The site on this bacterial acetyltransferase posed a mixed chemical problem. Its loops presented nonpolar side chains alongside exposed backbone groups, and acidic and basic residues lay close by. A binder had to cover the nonpolar surface while leaving the polar groups either solvated or suitably paired.

Target sequence: MDLAKMLASIKIERRAELVTVVSLPEPVAQGDGVHAVLTEVEGTTVITTLDEAERRGWPANFVAVWLTVQVHSSLEAVGLTAAISRALTERQIPCNVLAGFYHDHLLVPVDRADEAVATLESLAEPAN

Starting nanobody (VHH) sequence: QVQLVESGGGLVQAGGSLRLSCAASGFDFSDSLMGWYRQAPGKEREFVAAILLDDGSTYYADSVKGRFTISRDNAKNTVYLQMNSLKPEDTAVYYCAVYVRISGRPGYFTRYWGQGTQVTVSS

Backbone model:
Amino acid sequence: MDLAKMLASIKIERRAELVTVVSLPEPVAQGDGVHAVLTEVEGTTVITTLDEAERRGWPANFVAVWLTVQVHSSLEAVGLTAAISRALTERQIPCNVLAGFYHDHLLVPVDRADEAVATLESLAEPAN
Amino acid sequence: QVQLVESGGGLVQAGGSLRLSCAASGFDFSDSLMGWYRQAPGKEREFVAAILLDDGSTYYADSVKGRFTISRDNAKNTVYLQMNSLKPEDTAVYYCAVYVRISGRPGYFTRYWGQGTQVTVSS
Repeated sequence: MDLAKMLASIKIERRAELVTVVSLPEPVAQGDGVHAVLTEVEGTTVITTLDEAERRGWPANFVAVWLTVQVHSSLEAVGLTAAISRALTERQIPCNVLAGFYHDHLLVPVDRADEAVATLESLAEPAN
Repeated sequence: QVQLVESGGGLVQAGGSLRLSCAASGFDFSDSLMGWYRQAPGKEREFVAAILLDDGSTYYADSVKGRFTISRDNAKNTVYLQMNSLKPEDTAVYYCAVYVRISGRPGYFTRYWGQGTQVTVSS
């Protein structure tokens, strides 16, 4: 699917749960409120709900909304992530991207989430 | 100095309603995320609901969705939790929490807790 068609059909789904990102010294299993885990040299990055972070005693100083780009993105696709990141950068909105098998996912600061969704959904509209 | 004062807790029969209030001071109210957590006896504290005070966006735990409503009154620096259709499993100490924005760090907050208010739902 070419980029113009992907952008024209872009829809952003926003998860109801608030999430945080932590780095932990030990491995963590996915499940319950732990939605993503990434091994890094410095530790294990964990994306988890605020609820789960509280239950685990993990710091929850970063509060984000999980957005899913509903267009299927292939691992071979070109330009979708760049278009998304450029649009948010032009509005000075921080964005942490997670490349899923079927979809791109984004973490955006909770206090910028409505603006982020509006910005991304405007990519489906004709340029003026 | 951040201060959070909860009120409105008490004893109520199953199926009943209560309204919790959290009056806040010592920070920029309209630039904060506020919410409620609860802790039942012998359990860990869990998220209940939150509201972004700038735009009124709300977030709920699945266990309370449709029964509880979080709201705000920015003129009074107060957040409310309307709890309807209460069940015995809603029995807990309810804590007001505020996430005060850290200037210059989008998405980063310092979290402060209230003292808690007891809600008891009898069958």

All structures and effects on binding were computed predictions, and none was measured. Residues were numbered sequentially along each chain, without an antibody numbering scheme. Each step made one or more replacements in the best binder so far, termed the reference.

## Step 1: L33D

The CDR1 replacement L33D was expected to reduce affinity sharply, and the starting design remained the reference. The leucine had rested against target L18. The variant could not be placed reliably on the target, so its contacts were unknown, but desolvating a carboxylate beside a nonpolar side chain was a likely cost.

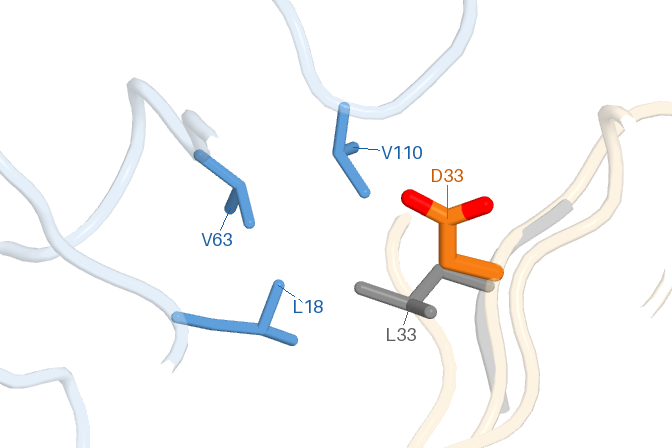
L33D laid onto the earlier design's pose, with the old side chain in gray, the new one in orange and target L18, V63 and V110 in blue. Each close-up shows one of several predicted models, with close polar atoms joined by dashes; the text counts only contacts that most of the models share.

## Step 2: D54N and F109Y

Together, D54N in CDR2 and F109Y in CDR3 were expected to enhance affinity, and this variant became the reference. Binder D54 had lacked a stable partner, whereas N54 grazed target D111. Binder Y109 preserved the phenylalanine's backbone hydrogen bonding with target N61 and its packing against V63 and V110. Removing a negative charge near target D111 plausibly helped, although the two replacements were not separated here.

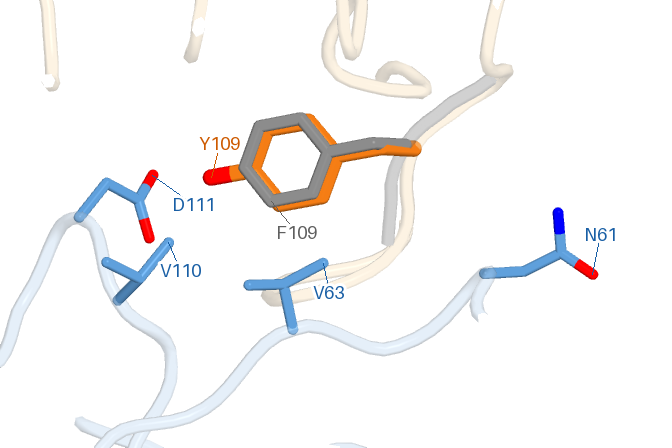
F109Y with target N61, V63, V110 and D111.

## Step 3: Y108F, Y109M and R111Y

A large reduction in affinity was expected from Y108F, Y109M and R111Y, which were discarded. In the reference, these CDR3 residues formed a run of contacts: Y108 lay against target N61 and F62, Y109 covered target V63 and V110, and R111 formed a salt bridge with target E54. The variant had no dependable binding geometry, and the loss could not be assigned to any one replacement.

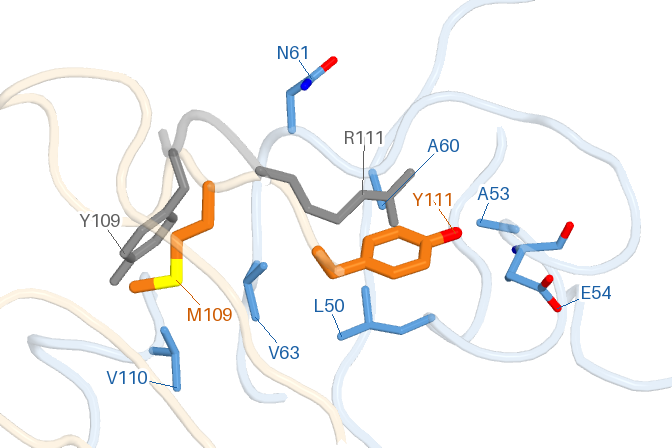
Y109M and R111Y with target residues including E54, A60, N61, V63 and V110.

## Step 4: Y99F, Y108W and R111P

The CDR3 combination Y99F, Y108W and R111P was expected to reduce affinity greatly and was not kept. It removed a hydroxyl from the ring touching target V63, enlarged the ring beside target F62, and took away the arginine paired with target E54. Proline may also have distorted the loop backbone, but the modelled complex was too uncertain to distinguish these causes.

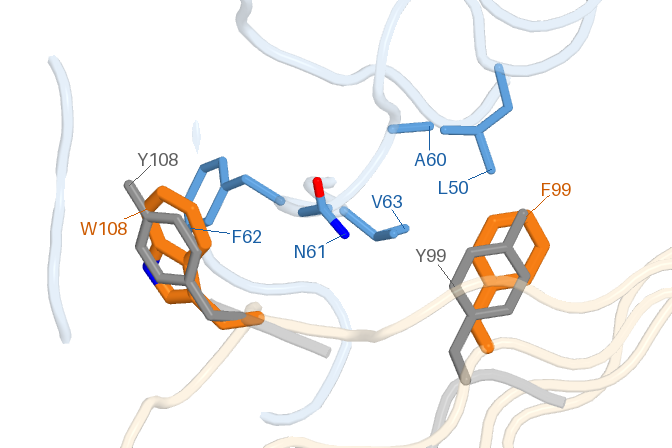
Y99F and Y108W with target L50, A60, N61, F62 and V63.

## Step 5: Y108F

On its own, Y108F was expected to leave affinity essentially unchanged, so the reference retained tyrosine. Phenylalanine met target N61 and F62 just as tyrosine had, suggesting that the hydroxyl contributed little. The loss in step 3 therefore more probably involved Y109M, R111Y or the combination of replacements.

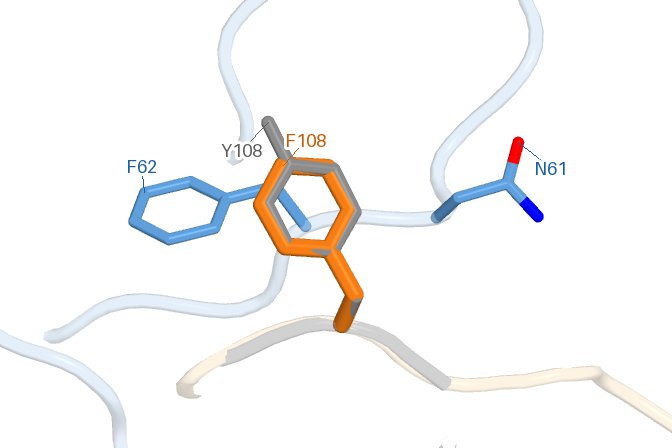
Y108F with target N61 and F62.

## Step 6: L33Y and Y59R

Pairing L33Y with the CDR2 replacement Y59R was expected to reduce affinity severely, and neither was retained. Binder Y59 had hydrogen-bonded to target R14 and contacted L18 and V110, while binder L33 also touched target L18. No trustworthy arrangement emerged for the variant. An arginine facing target R14 could have been repelled, and tyrosine may have been too bulky at binder position 33.

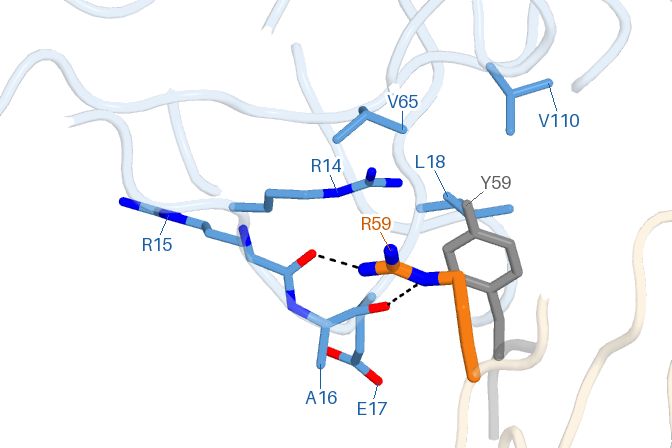
Y59R with target residues including R14, A16, L18 and V110.

## Step 7: L52I

Little change in affinity was expected from L52I in CDR2, and the reference stood. Leucine had contacted target V110 and D111, whereas isoleucine reached only V110. Nearby, binder N54 gained a hydrogen bond to the target D111 backbone, and binder D55 gained a salt bridge with target R14 and contact with D114. Binder Y59 lost its contact with target V110. These gains and losses apparently balanced.

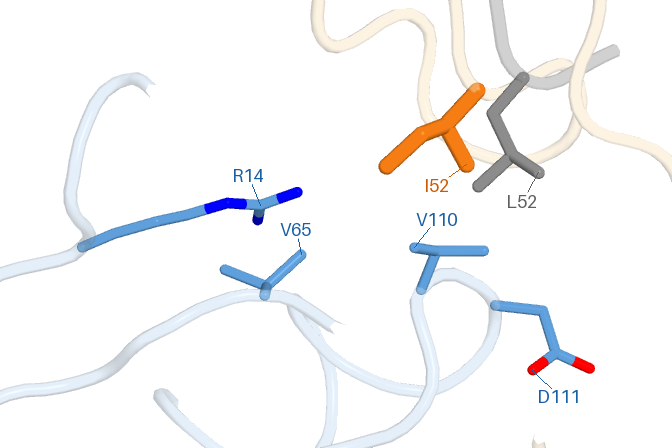
L52I with target R14, V65, V110 and D111.

## Step 8: L52I and G107S

With L52I and the CDR3 replacement G107S, affinity was expected to stay about the same, and the pair was not adopted. Serine preserved the glycine's main-chain hydrogen bond with target V63 and added contact with F62. Binder I52 again touched only target V110. Binder Y59 and Y109 both lost contact with that valine, although Y59 gained target A16. A small side chain thus seemed to fit at binder position 107 without clear benefit.

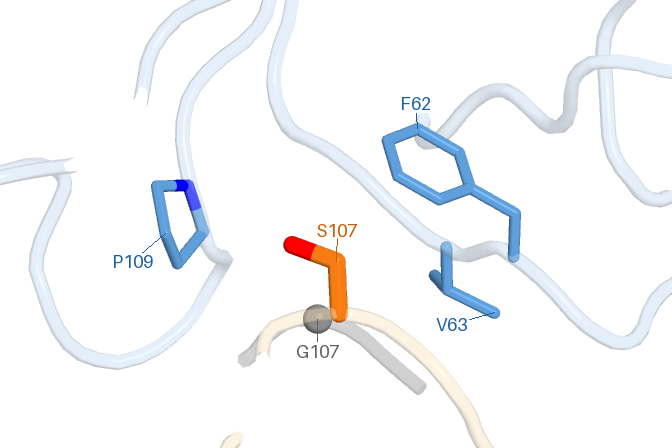
G107S with target F62, V63 and P109.

## Step 9: L33Y, Y99R and Y108I

Introducing L33Y, Y99R and Y108I was expected to reduce affinity markedly, leaving the reference unchanged. The original residues had lain against target L18, V63 and the N61–F62 segment, respectively. The new contacts could not be established. Crowding at target L18, a charge beside V63 and loss of a ring against F62 were all possible contributors.

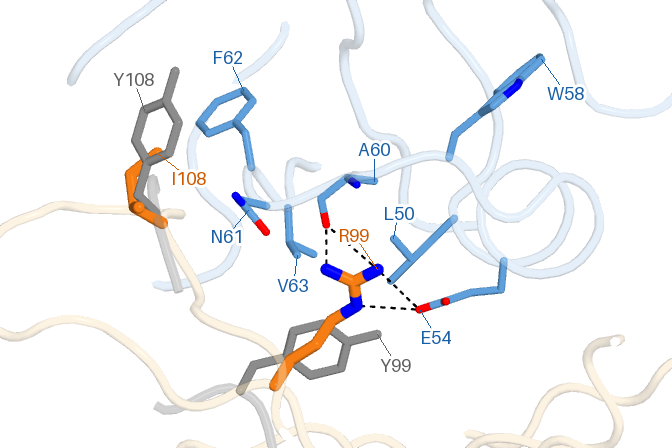
Y99R and Y108I with target residues including L50, E54, N61, F62 and V63.

## Step 10: L52Y

The single replacement L52Y was expected to reduce affinity and was set aside. Tyrosine kept the leucine's contact with target D111 but lost that with V110. Isoleucine had done the reverse in step 7 without penalty, which suggested that aliphatic packing against the valine was the more useful role of this position.

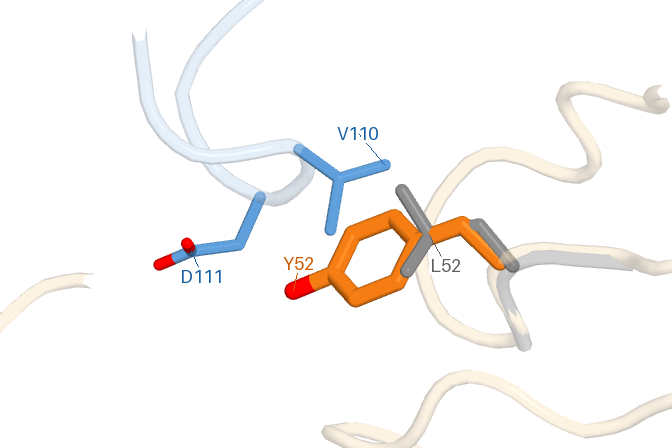
L52Y with target V110 and D111.

## Step 11: L52I, G107S and R111I

Enhanced affinity was expected from L52I, G107S and R111I, and all three entered the reference. Binder I111 gave up the arginine's salt bridge with target E54 and settled against A60. Binder I52 contacted target V110 and D111, while binder S107 added packing on target F62 and kept the backbone bond with V63. Binder Y59 and Y109 lost contact with target V110, as did binder Y108 with target N61.

Because this variant differed from that of step 8 only by R111I, the comparison pointed to that replacement, at least in this background. Nonpolar contact with target A60 may have been worth more than an ion pair with target E54, which binder R45 already engaged.

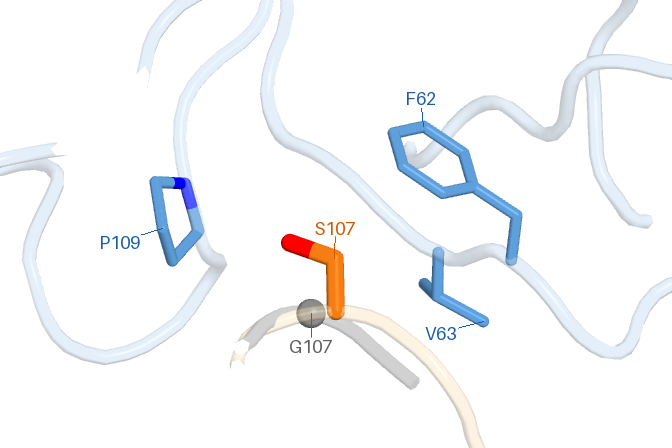
G107S with target F62, V63 and P109.

## Step 12: A50Y, I52M and Y108W

The set A50Y, I52M and Y108W was expected to reduce affinity substantially and was dropped. Binder A50 had only brushed target L18, whereas Y50 packed against it. Binder M52 maintained contact with target V110 and D111, and binder W108 reached target N61 as well as F62. Elsewhere, binder E44 gained a salt bridge with target R55, and binder Y99 met target L50. These seemingly favorable contacts did not explain the result, although the larger side chains may have introduced strain.

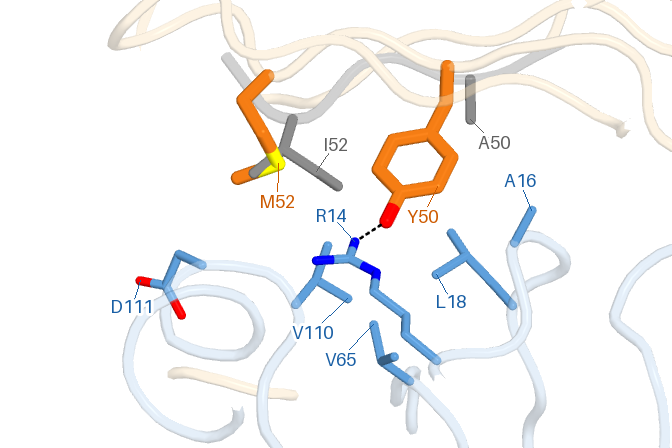
I52M and A50Y with target residues including A16, L18, V110 and D111.

## Step 13: S57D, P106Y and Y108R

Affinity was expected to fall steeply with S57D, P106Y and Y108R, so the reference was kept. Binder S57 had made glancing contact with target R14 and D114, while binder P106 and Y108 had rested on target P94 and F62, respectively. The variant's placement was unresolved. Aspartate could have been repelled by target D114 despite the nearby arginine, and the other replacements removed a rigid proline and an aromatic ring from CDR3.

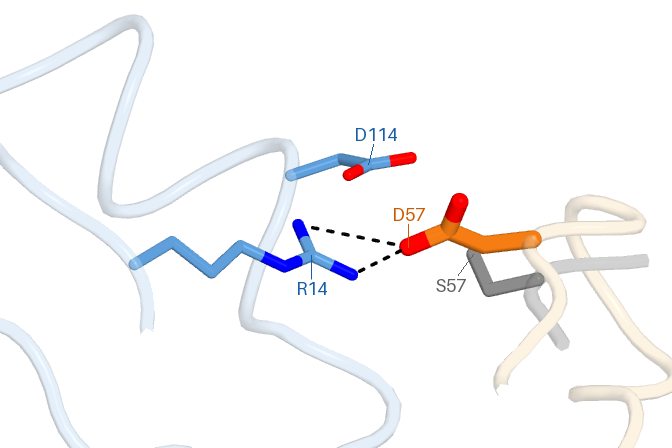
S57D with target R14 and D114.

## Step 14: Y99L and Y109H

Y99L combined with Y109H was expected to reduce affinity strongly and was not carried forward. Both tyrosines had packed against target V63. A shorter aliphatic side chain and a smaller, more polar ring might have covered that valine less well, but there was no reliable model of the complex to confirm this.

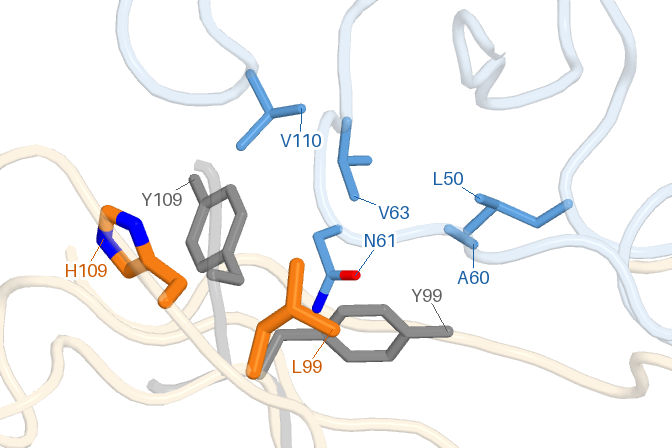
Y109H and Y99L laid onto the earlier design's pose, with target L50, A60, N61, V63 and V110.

## Step 15: S57G and Y109R

For S57G with Y109R, a large reduction in affinity was expected, and both were rejected. Binder R109 preserved the backbone hydrogen bonding with target N61 and formed a salt bridge with D111, but lost the tyrosine's packing on V63. Glycine gave up the serine's light contacts with target R14 and D114. Packing also disappeared between binder F47 and target D51, and between binder P106 and target P94, although binder Y59 regained target V110. The new ion pair apparently could not offset these losses, to which either replacement may have contributed.

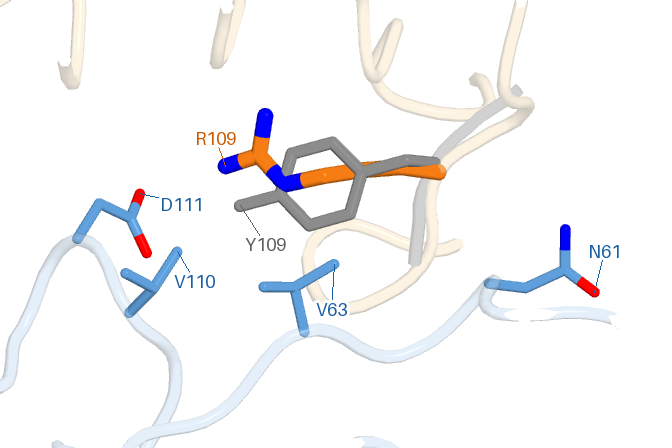
Y109R with target N61, V63, V110 and D111.

## Step 16: Y59L and Y108S

The replacements Y59L and Y108S were expected to reduce affinity greatly, and the reference was unaltered. Binder Y59 had hydrogen-bonded to target R14 while covering A16 and L18, and binder Y108 had contacted target F62. The variant's orientation remained uncertain. A leucine side chain could not supply that hydrogen bond, and serine offered little packing surface, so either change might have been costly.

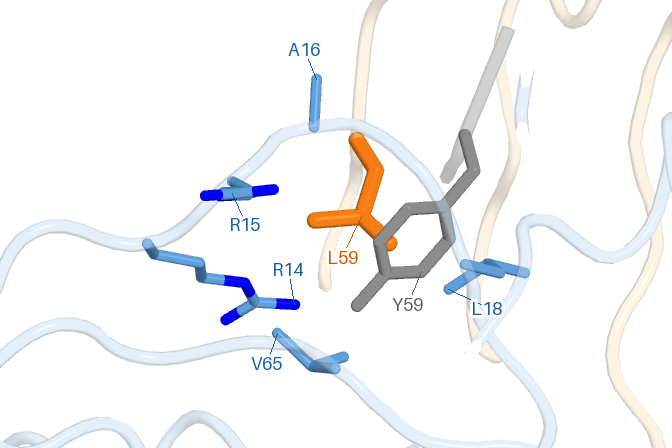
Y59L with target R14, R15, A16, L18 and V65.

## Step 17: Y109F

Restoring the starting residue through Y109F was expected to enhance affinity, and the variant became the reference. Phenylalanine made the same backbone hydrogen bonds with target N61 and the same contact with V63, so the contacts alone did not account for the gain. The tyrosine hydroxyl had shown no hydrogen-bond partner on the target and may have carried a desolvation cost. This also suggested that D54N had driven the improvement in step 2, although the background had since changed.

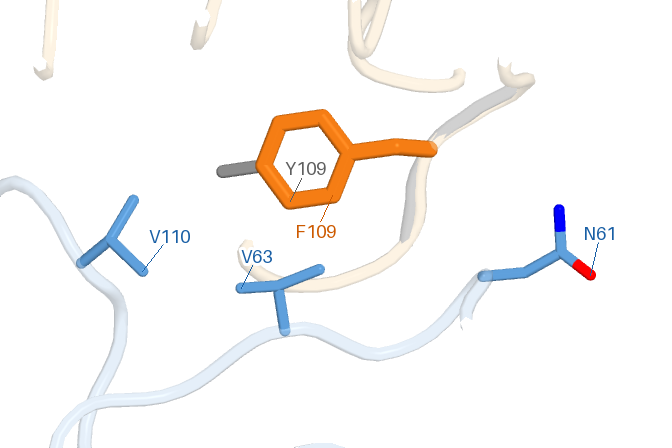
Y109F with target N61, V63 and V110.

## The resulting design and the target's preferences

The best design overall was that of step 17, which differed from the start by L52I, D54N, G107S and R111I. Its interface was modelled with confidence, and its affinity was expected to be greatly enhanced over that of the starting nanobody.

Final sequence: QVQLVESGGGLVQAGGSLRLSCAASGFDFSDSLMGWYRQAPGKEREFVAAIILNDGSTYYADSVKGRFTISRDNAKNTVYLQMNSLKPEDTAVYYCAVYVRISGRPSYFTIYWGQGTQVTVSS

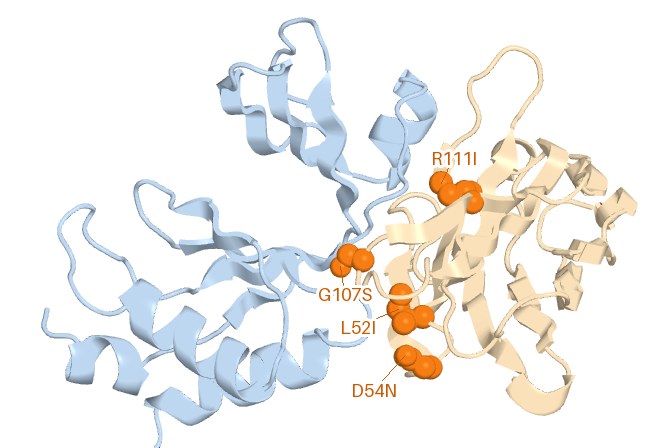
The whole final complex, with the target in pale blue, the binder in pale orange and the side chains that differ from the start as orange spheres.

The predictions favored a binder whose CDR3 backbone, at positions 107 and 109, hydrogen-bonded to target V63 and N61, with nonpolar side chains packed around it. Binder L33, Y99 and F109 covered target V63, with L33 also reaching target L18, and phenylalanine was preferred to tyrosine at 109. Tyrosine or phenylalanine at binder position 108 suited target F62, and glycine or serine fitted at 107. Leucine or isoleucine at binder position 52 suited target V110, while isoleucine at 111, against target A60, was preferred to arginine in the background tested.

Around this core, the favored design paired binder Y59 and S57 with target R14, and placed neutral N54 and basic R101 against target D111. Binder P106 rested on target P94 and P109. The binder's framework residues Y37, E44, R45, F47 and W113 engaged the target helix bearing D51, E54 and R55, but were never varied.

The predictions argued most directly against aspartate at binder position 33 and tyrosine at 52. Variants that removed the six-membered aromatic ring at 59, 99, 108 or 109, or added bulk at 33, 50 or 108, also fared poorly, although each carried several replacements. Overall, the predictions favored closely fitting, uncharged side chains over the target's nonpolar loop residues, and an added salt bridge was not enough to raise expected affinity.